Interviewer: The target is the Ig-like C2-type domain of human probable oxidoreductase PXDNL: PKALAVFTQLPQDTSVEVGKNINISCHAQGEPQPIITWNKEGVQITESGKFHVDDEGTLTIYDAGFPDQGRYECVARNSFGLAVTNMFLT

The starting nanobody, numbered sequentially along its chain, is: QVQLQESGGGLVQAGGSLRLSCAASGQTFSTLNVGWFRQAPGKEREFVALISGSGRTTYYADSVQGRFTISRDNAETTVYLQMNSLKPEDTAVYYCAAGEKTFSLLERAFDYWGQGTQVTVSS

In silico complex, binder last:
């Protein structure tokens, strides 16, 4: 059956200790299964030593610091639709 | 009880833009999820876009993604649908719908409906 991407777990506003790793969950369901990507301040986050996005959509930010503050968007997409939600890291 | 009134429909040439408004009255607007559906002649009504009460979460059907933008102004108790790059296949009656329940894109999740506004896109 066809199903638009719908969030099943929304990311929450988070504050964090400088120097710690942060995991931010964002999960979605749909048919076909949605692909999760993340943006920071409108720019898509790519895999690096600083960021990792796992198969389930969880964003990990390594060694968090003041430059990591800001608005993050979780984007879920499949062939039938697009879902977008945001949260703040402070 | 919530009442919804659409406005902004009309005739526009392909490639053009329109902005639909959905004005709400009644209960607390900020807790309402508000969406747009449309129905073309001879077709089933289909989901177009939805915005959460907080405004932080949005959904779009693939057919409109990148061309339409849903937004809300809680002070004016109004939800907008900005429609850009319109195509003849966007021709339909557009309905505003609202509900307080879990995010669902199914029509039955929406308790309140407007009367509809016609959008016609000429080629």
């Amino acid at each position: 059956p066809k199903a638009l991407a719908v969030f099943t777990q929304l990311p929450q506003d988070t504050s964090v200790e400088v120097g710690k790793n942060i995991n931010i969950s964002c999960h979605a369901q749909g048919e076909p299964q949605p692909i999760i990507t993340w943006n920071k301040e409108g720019v898509q986050i790519t895999e690096s030593g600083k960021f990792h996005v796992d198969d389930e959509g969880t964003l990990t930010i390594y060694d968090a610091g003041f430059p990591d503050q800001g608005r993050y968007e979780c984007v879920a997409r499949n062939s039938f639709g697009l879902a977008v939600t945001n949260m703040f890291l402070t | 009880q919530v009442q919804l009134q659409e406005s902004g429909g009309g005739l526009v040439q392909a490639g053009g833009s329109l902005r639909l408004s959905c004005a709400a009255s009644g209960q607390t607007f900020s807790t309402l999820n508000v969406g747009w559906f449309r129905q073309a002649p001879g077709k089933e009504r289909e989901f177009v876009a939805l915005i959460s009460g907080s405004g932080r979460t949005t959904y779009y059907a693939d057919s409109v993604q990148g061309r339409f933008t849903i937004s809300r102004d809680n002070a004016e108790t109004t939800v907008y649908l900005q429609m850009n790059s319109l195509k003849p296949e966007d021709t339909a009656v557009y309905y505003c719908a609202a509900g307080e329940k879990t995010f669902s894109l199914l029509e039955r999740a929406f308790d309140y409906w407007g009367q509809g506004t016609q959008v016609t896109v000429s080629s």

Designer: Nothing here comes from an assay; the structures and all effects on binding are a model's predictions.

Interviewer: The first candidate swaps Lys101 to Tyr in the nanobody's CDR3. What happens?

Designer: It is predicted to bind much more weakly. Lys101 has no lasting contact with the target, and with tyrosine the model cannot place the nanobody reliably. No lost contact explains this, though the aromatic ring might disturb the loop. The starting sequence remains the working design.

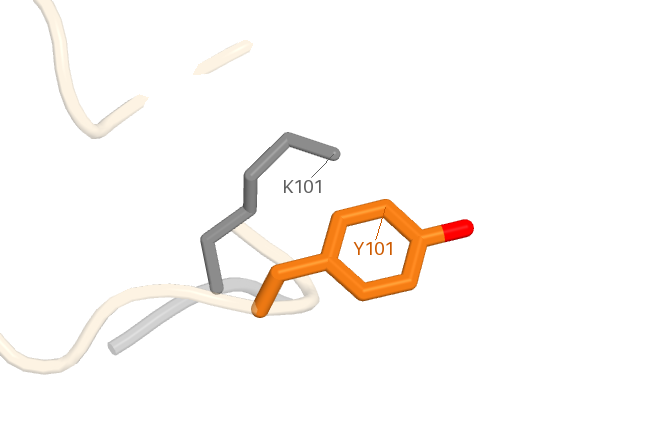
Lys101 to Tyr, overlaid on the earlier pose, with the old side chain gray and the new orange; target residues, blue in these close-ups, are too distant to appear. Each close-up shows one of several predicted models, with close polar atoms joined by dashes; the description keeps to bonds found in a majority of the models.

Interviewer: What about Leu105 to Ile, also in CDR3?

Designer: That swap is computed to be strongly unfavorable. Leu105 rests against the target's Leu4 and Val6, while isoleucine leaves the binding mode uncertain. Both are hydrophobic, but isoleucine branches closer to the backbone, so shape probably matters here.

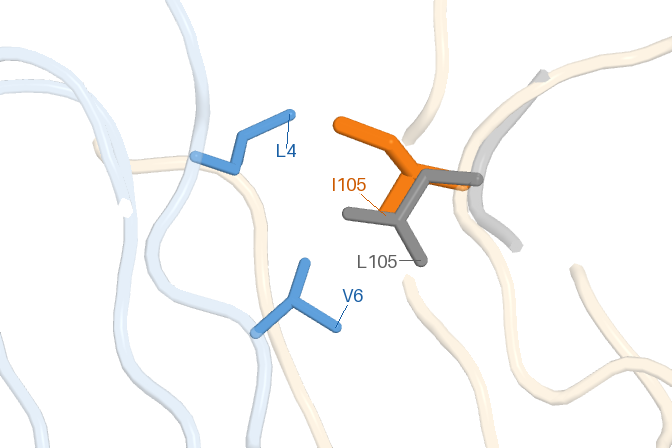
Leu105 to Ile, overlaid on the earlier pose beside target Leu4 and Val6.

Interviewer: And Thr57 to Ser, in CDR2?

Designer: Predicted binding is far weaker. Thr57 nestles against target Phe7 and Thr85 and hydrogen-bonds to the latter. Serine keeps a hydroxyl, yet gives no dependable complex, suggesting that threonine's methyl group is needed for the fit.

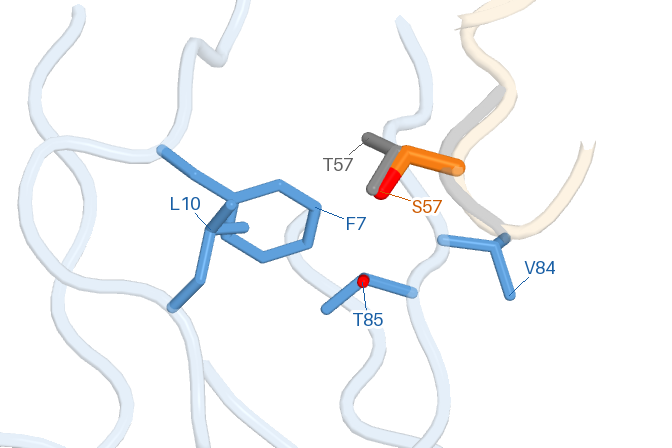
Thr57 to Ser, overlaid on the earlier pose near target Phe7, Leu10, Val84 and Thr85.

Interviewer: How does Leu105 to Tyr fare?

Designer: It is computed to be highly unfavorable. Leucine's fit against target Leu4 and Val6 gives way to an uncertain arrangement. With both isoleucine and the larger, more polar tyrosine faring poorly, this patch seems to prefer leucine's particular shape.

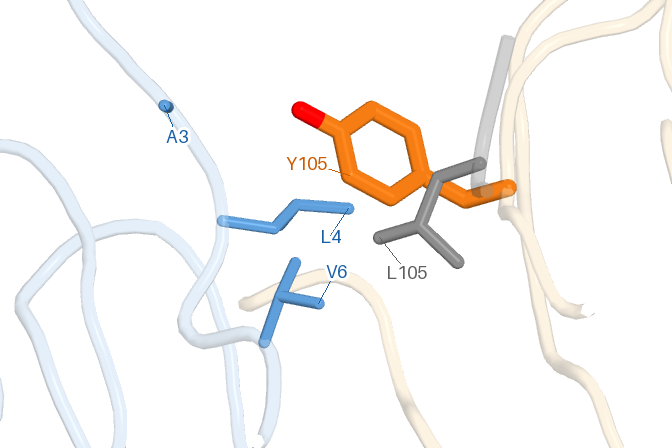
Leu105 to Tyr, with target Ala3, Leu4 and Val6.

Interviewer: What does Gly53 to Ser do in CDR2?

Designer: This candidate is predicted to bind more tightly and becomes the working design. Neither residue steadily touches the target, so contacts don't explain the gain. Serine is less flexible than glycine and may steady the loop.

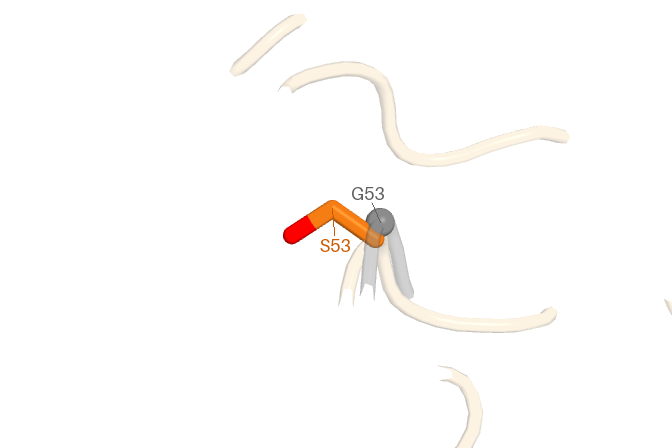
Gly53 to Ser, with no target residue near enough to draw.

Interviewer: And Ser104 to Gly, in CDR3?

Designer: The swap is computed to be very unfavorable. Ser104 has no persistent target contact, yet glycine leaves the model unsure where the nanobody sits. Extra flexibility beside the nanobody's Leu105 is one possible cause.

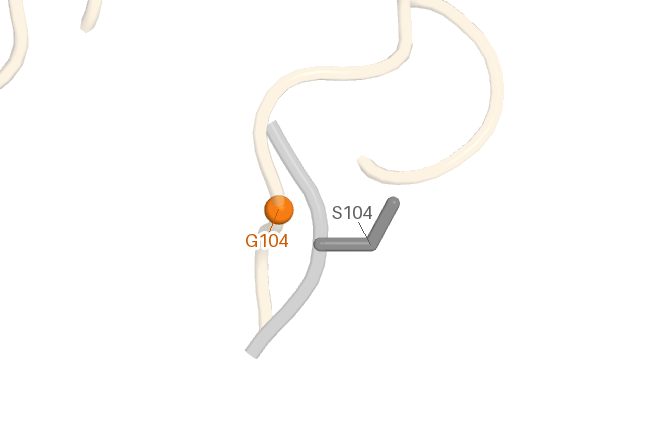
Ser104 to Gly, overlaid on the earlier pose, with no target residue in range.

Interviewer: What about Thr102 to Val, in the same loop?

Designer: Much weaker binding is predicted, with no reliable placement on the target. Thr102 makes no steady contact there, so the cause is unclear. Valine is similar in shape but lacks the hydroxyl, which might support the loop.

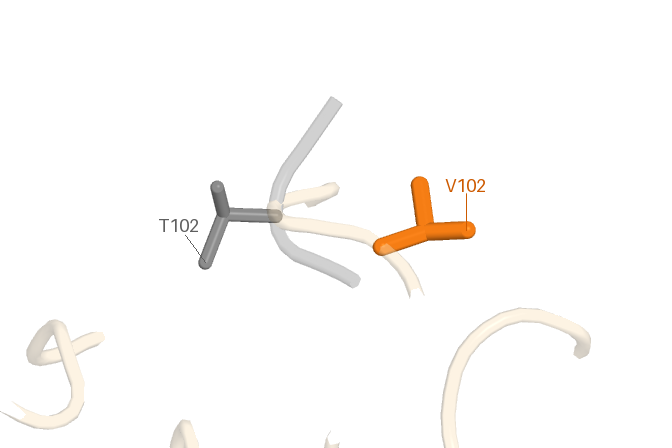
Thr102 to Val, overlaid on the earlier pose, with no target residue nearby.

Interviewer: How does Arg56 to Leu turn out in CDR2?

Designer: It is computed to be strongly unfavorable. Arg56 forms a salt bridge with target Asp13, hydrogen-bonds through its backbone to Asn86, and lies against Asn86 and Phe88. Leucine cannot pair with the acid, which may be why no convincing complex emerges.

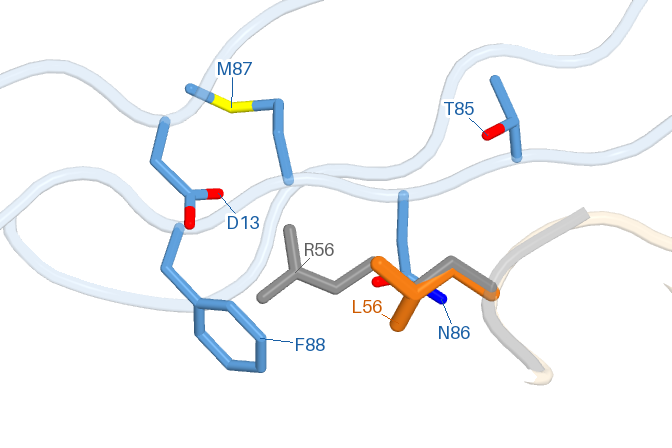
Arg56 to Leu, overlaid on the earlier pose near target Asp13, Asn86 and Phe88.

Interviewer: And Tyr59 to Phe, also in CDR2?

Designer: This candidate is predicted to bind far more weakly. Tyr59 covers target Val6, Phe7 and Ala83 and hydrogen-bonds to the backbone of Phe7. Removing just the hydroxyl makes the docking uncertain, so that bond probably anchors the ring.

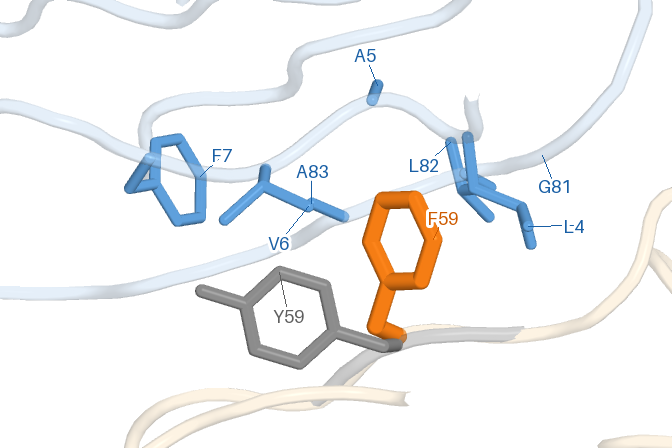
Tyr59 to Phe, overlaid on the earlier pose near target Val6, Phe7 and Ala83.

Interviewer: What comes of Thr58 to Trp, next door?

Designer: The swap is computed to be favorable and joins Ser53 in the working design. Tryptophan keeps threonine's backbone hydrogen bond with target Val84 and also lays its ring against that valine. The added hydrophobic contact plausibly outweighs a loss nearby, where the nanobody's Arg56 gives up its packing and some of its hydrogen bonding with target Asn86.

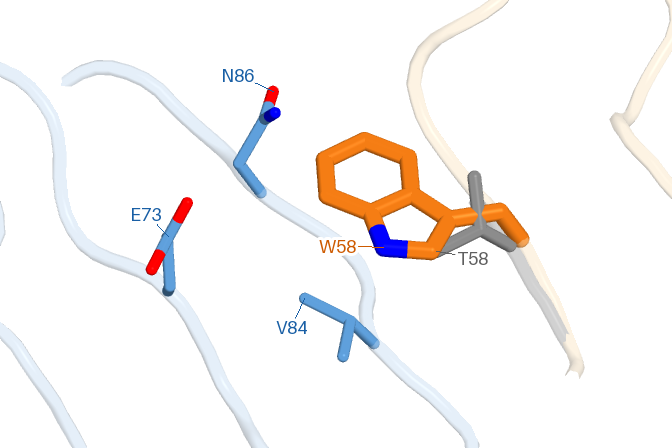
Thr58 to Trp, with target Glu73, Val84 and Asn86.

Interviewer: What about Thr57 to Leu?

Designer: Predicted binding becomes much weaker, and the geometry of the complex is in doubt. Leucine is bulkier and cannot reproduce threonine's hydrogen bond to target Thr85. It may also crowd the space beside target Phe7.

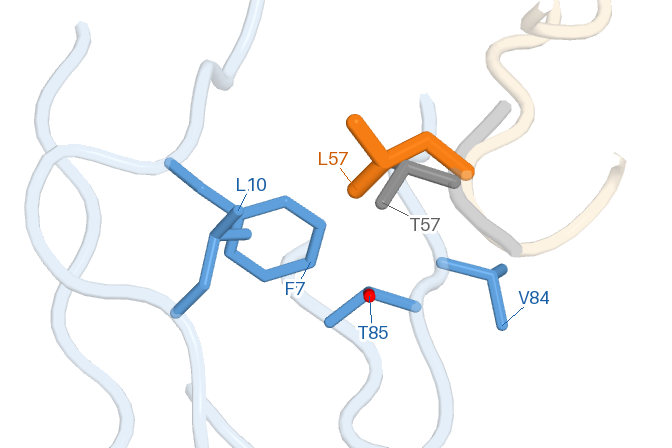
Thr57 to Leu, with target Phe7, Leu10, Val84 and Thr85.

Interviewer: And Arg56 to Met?

Designer: That is computed to be highly unfavorable. Methionine keeps the backbone pairing with target Asn86 and the contact with Phe88, and even restores the lost Asn86 interactions. The salt bridge to target Asp13 disappears, however, which points to charge as the important feature.

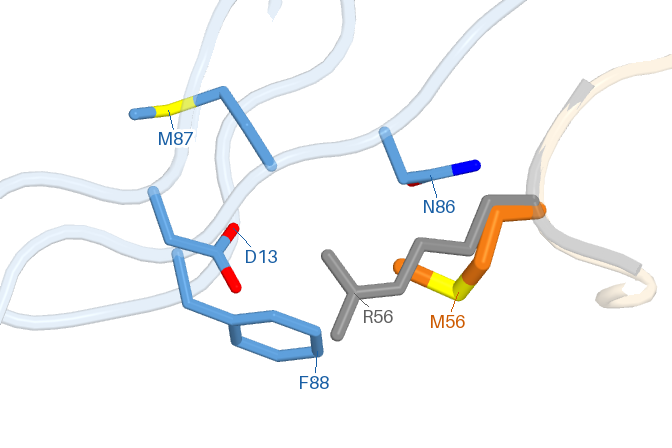
Arg56 to Met, with target Asp13, Asn86, Met87 and Phe88.

Interviewer: How does Trp58 to Asn compare with the working design?

Designer: It is predicted to bind more weakly, so tryptophan stays. Asparagine holds the backbone bond to target Val84 but no longer covers its side chain, and the nanobody's Leu105 loses touch with target Val6. Arg56 on the nanobody regains its contacts with target Asn86, apparently too little to repay the lost hydrophobic packing.

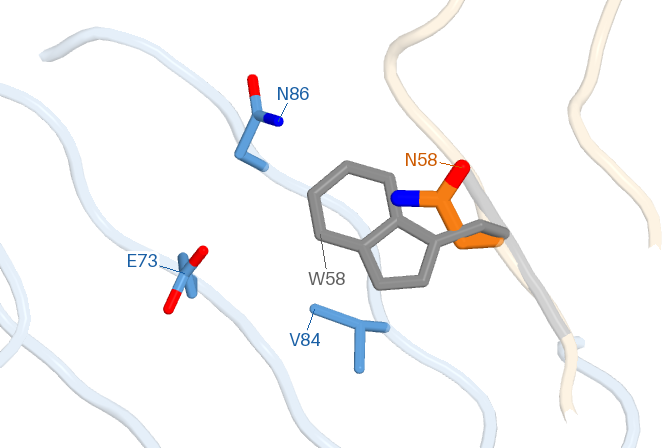
Trp58 to Asn, with target Glu73, Val84 and Asn86.

Interviewer: What does Arg56 to Tyr do?

Designer: Far weaker binding is predicted. Tyrosine still meets target Phe88 and adds hydrogen bonding with Asn86, which the nanobody's Trp58 now touches too. Like leucine and methionine, though, it offers no positive charge to target Asp13, the likely shared problem.

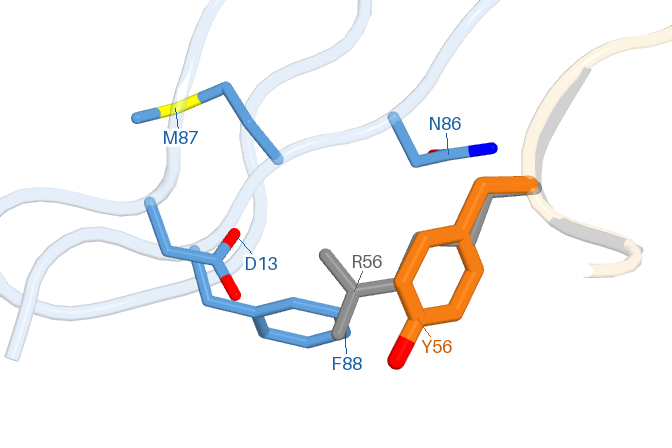
Arg56 to Tyr, with target Asp13, Asn86, Met87 and Phe88.

Interviewer: And Phe103 to Thr, in CDR3?

Designer: This swap is computed to be favorable and is carried into the working design. Phe103 leans on target Phe7 and Thr8, whereas threonine only grazes Val6. Losing contact doesn't explain a gain, but the smaller side chain may let the loop settle more comfortably.

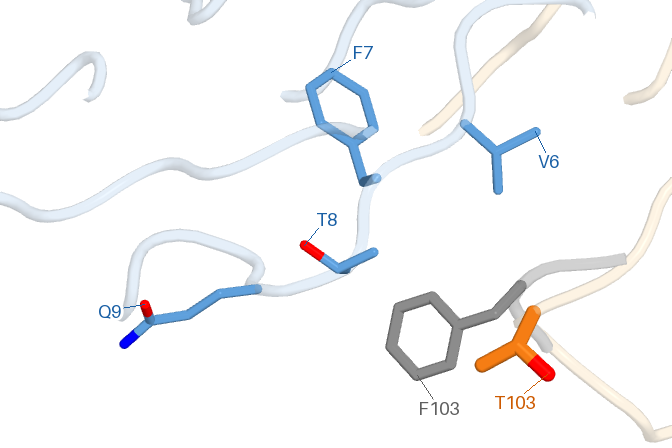
Phe103 to Thr, with target Val6, Phe7, Thr8 and Gln9.

Interviewer: What happens with Tyr59 to Trp?

Designer: The candidate is predicted to bind much more weakly. Tryptophan still touches target Ala83, but hydrogen-bonds to the backbone of Ala5 instead of Phe7 and loses the packing against Val6 and Phe7. The larger ring seems unable to sit as tyrosine does.

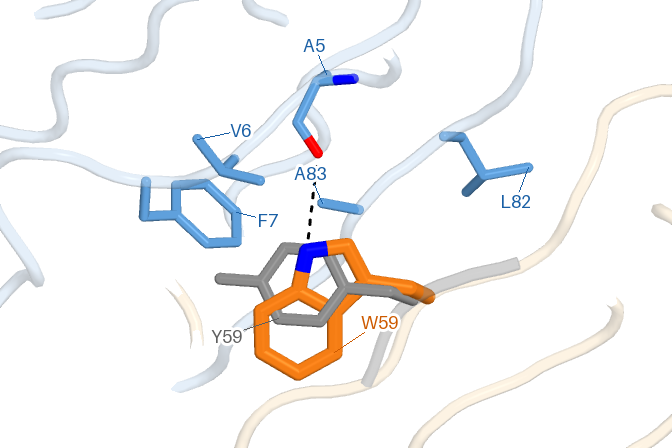
Tyr59 to Trp, with target Ala5, Val6, Phe7 and Ala83.

Interviewer: And Tyr59 to Leu?

Designer: It is computed to be very unfavorable. Of tyrosine's target contacts, leucine retains only Ala83, although the nanobody's Arg56 settles back against target Asn86. Together with phenylalanine and tryptophan, this suggests the site needs both tyrosine's ring and its hydroxyl.

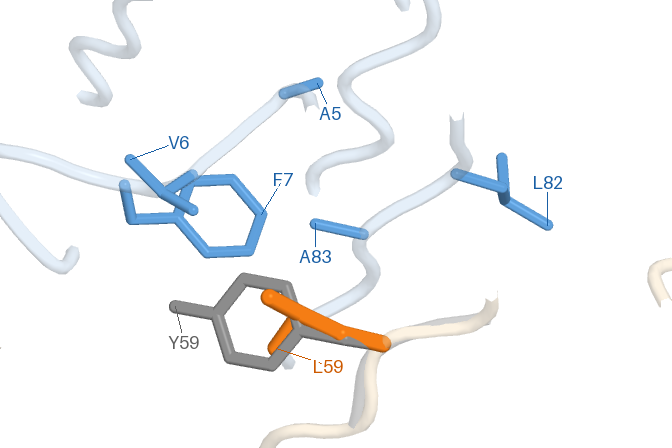
Tyr59 to Leu, with target Val6, Phe7, Leu82 and Ala83.

Interviewer: How about Thr57 to Ile?

Designer: Predicted binding is far weaker, with no trustworthy arrangement of the chains. Isoleucine branches like threonine but has no hydroxyl for target Thr85. Since serine and leucine also fare poorly, hydrogen bonding and a close fit against target Phe7 both seem to matter.

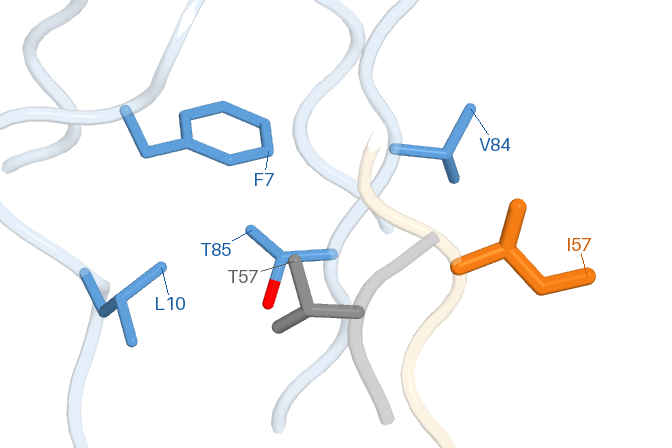
Thr57 to Ile, overlaid on the earlier pose near target Phe7, Leu10, Val84 and Thr85.

Interviewer: Which design comes out best overall?

Designer: The one combining Gly53 to Ser, Thr58 to Trp and Phe103 to Thr. It has a confidently modelled interface and is predicted to bind much more tightly than the start.

Its sequence is: QVQLQESGGGLVQAGGSLRLSCAASGQTFSTLNVGWFRQAPGKEREFVALISSSGRTWYYADSVQGRFTISRDNAETTVYLQMNSLKPEDTAVYYCAAGEKTTSLLERAFDYWGQGTQVTVSS

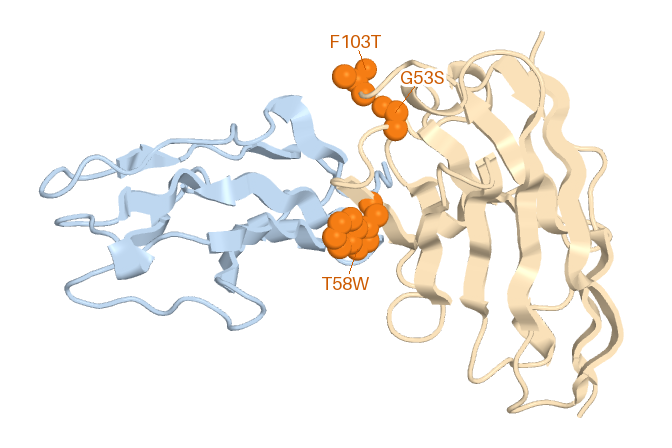
The final complex, with the target pale blue, the nanobody pale orange and the changed side chains as orange spheres.

Interviewer: So what does this target want from a binder?

Designer: The predictions favor CDR2 and the adjoining framework running along the target's strand, with the backbones of nanobody residues 56, 58 and 60 bonding to target Asn86, Val84 and Leu82. They favor arginine at 56 for target Asp13, threonine at 57 for Phe7 and Thr85, tryptophan at 58 to cover Val84, and tyrosine at 59 to cover Val6, Phe7 and Ala83 while bonding to the Phe7 backbone.

At the edges, the nanobody's Leu105 meets target Leu4 and Val6. Its framework residues Phe47, Asp62 and Gln65 touch target Leu4, the Ser79–Phe80 loop and Leu82 respectively, though no swaps test them. Small polar side chains are favored at nanobody positions 53 and 103, for less clear reasons.

The predictions argue against removing the charge at 56, trading away Thr57, Tyr59 or Leu105 even for close relatives, and assuming that the nanobody's Lys101, Thr102 and Ser104 are free to change because they make no steady contact with the target.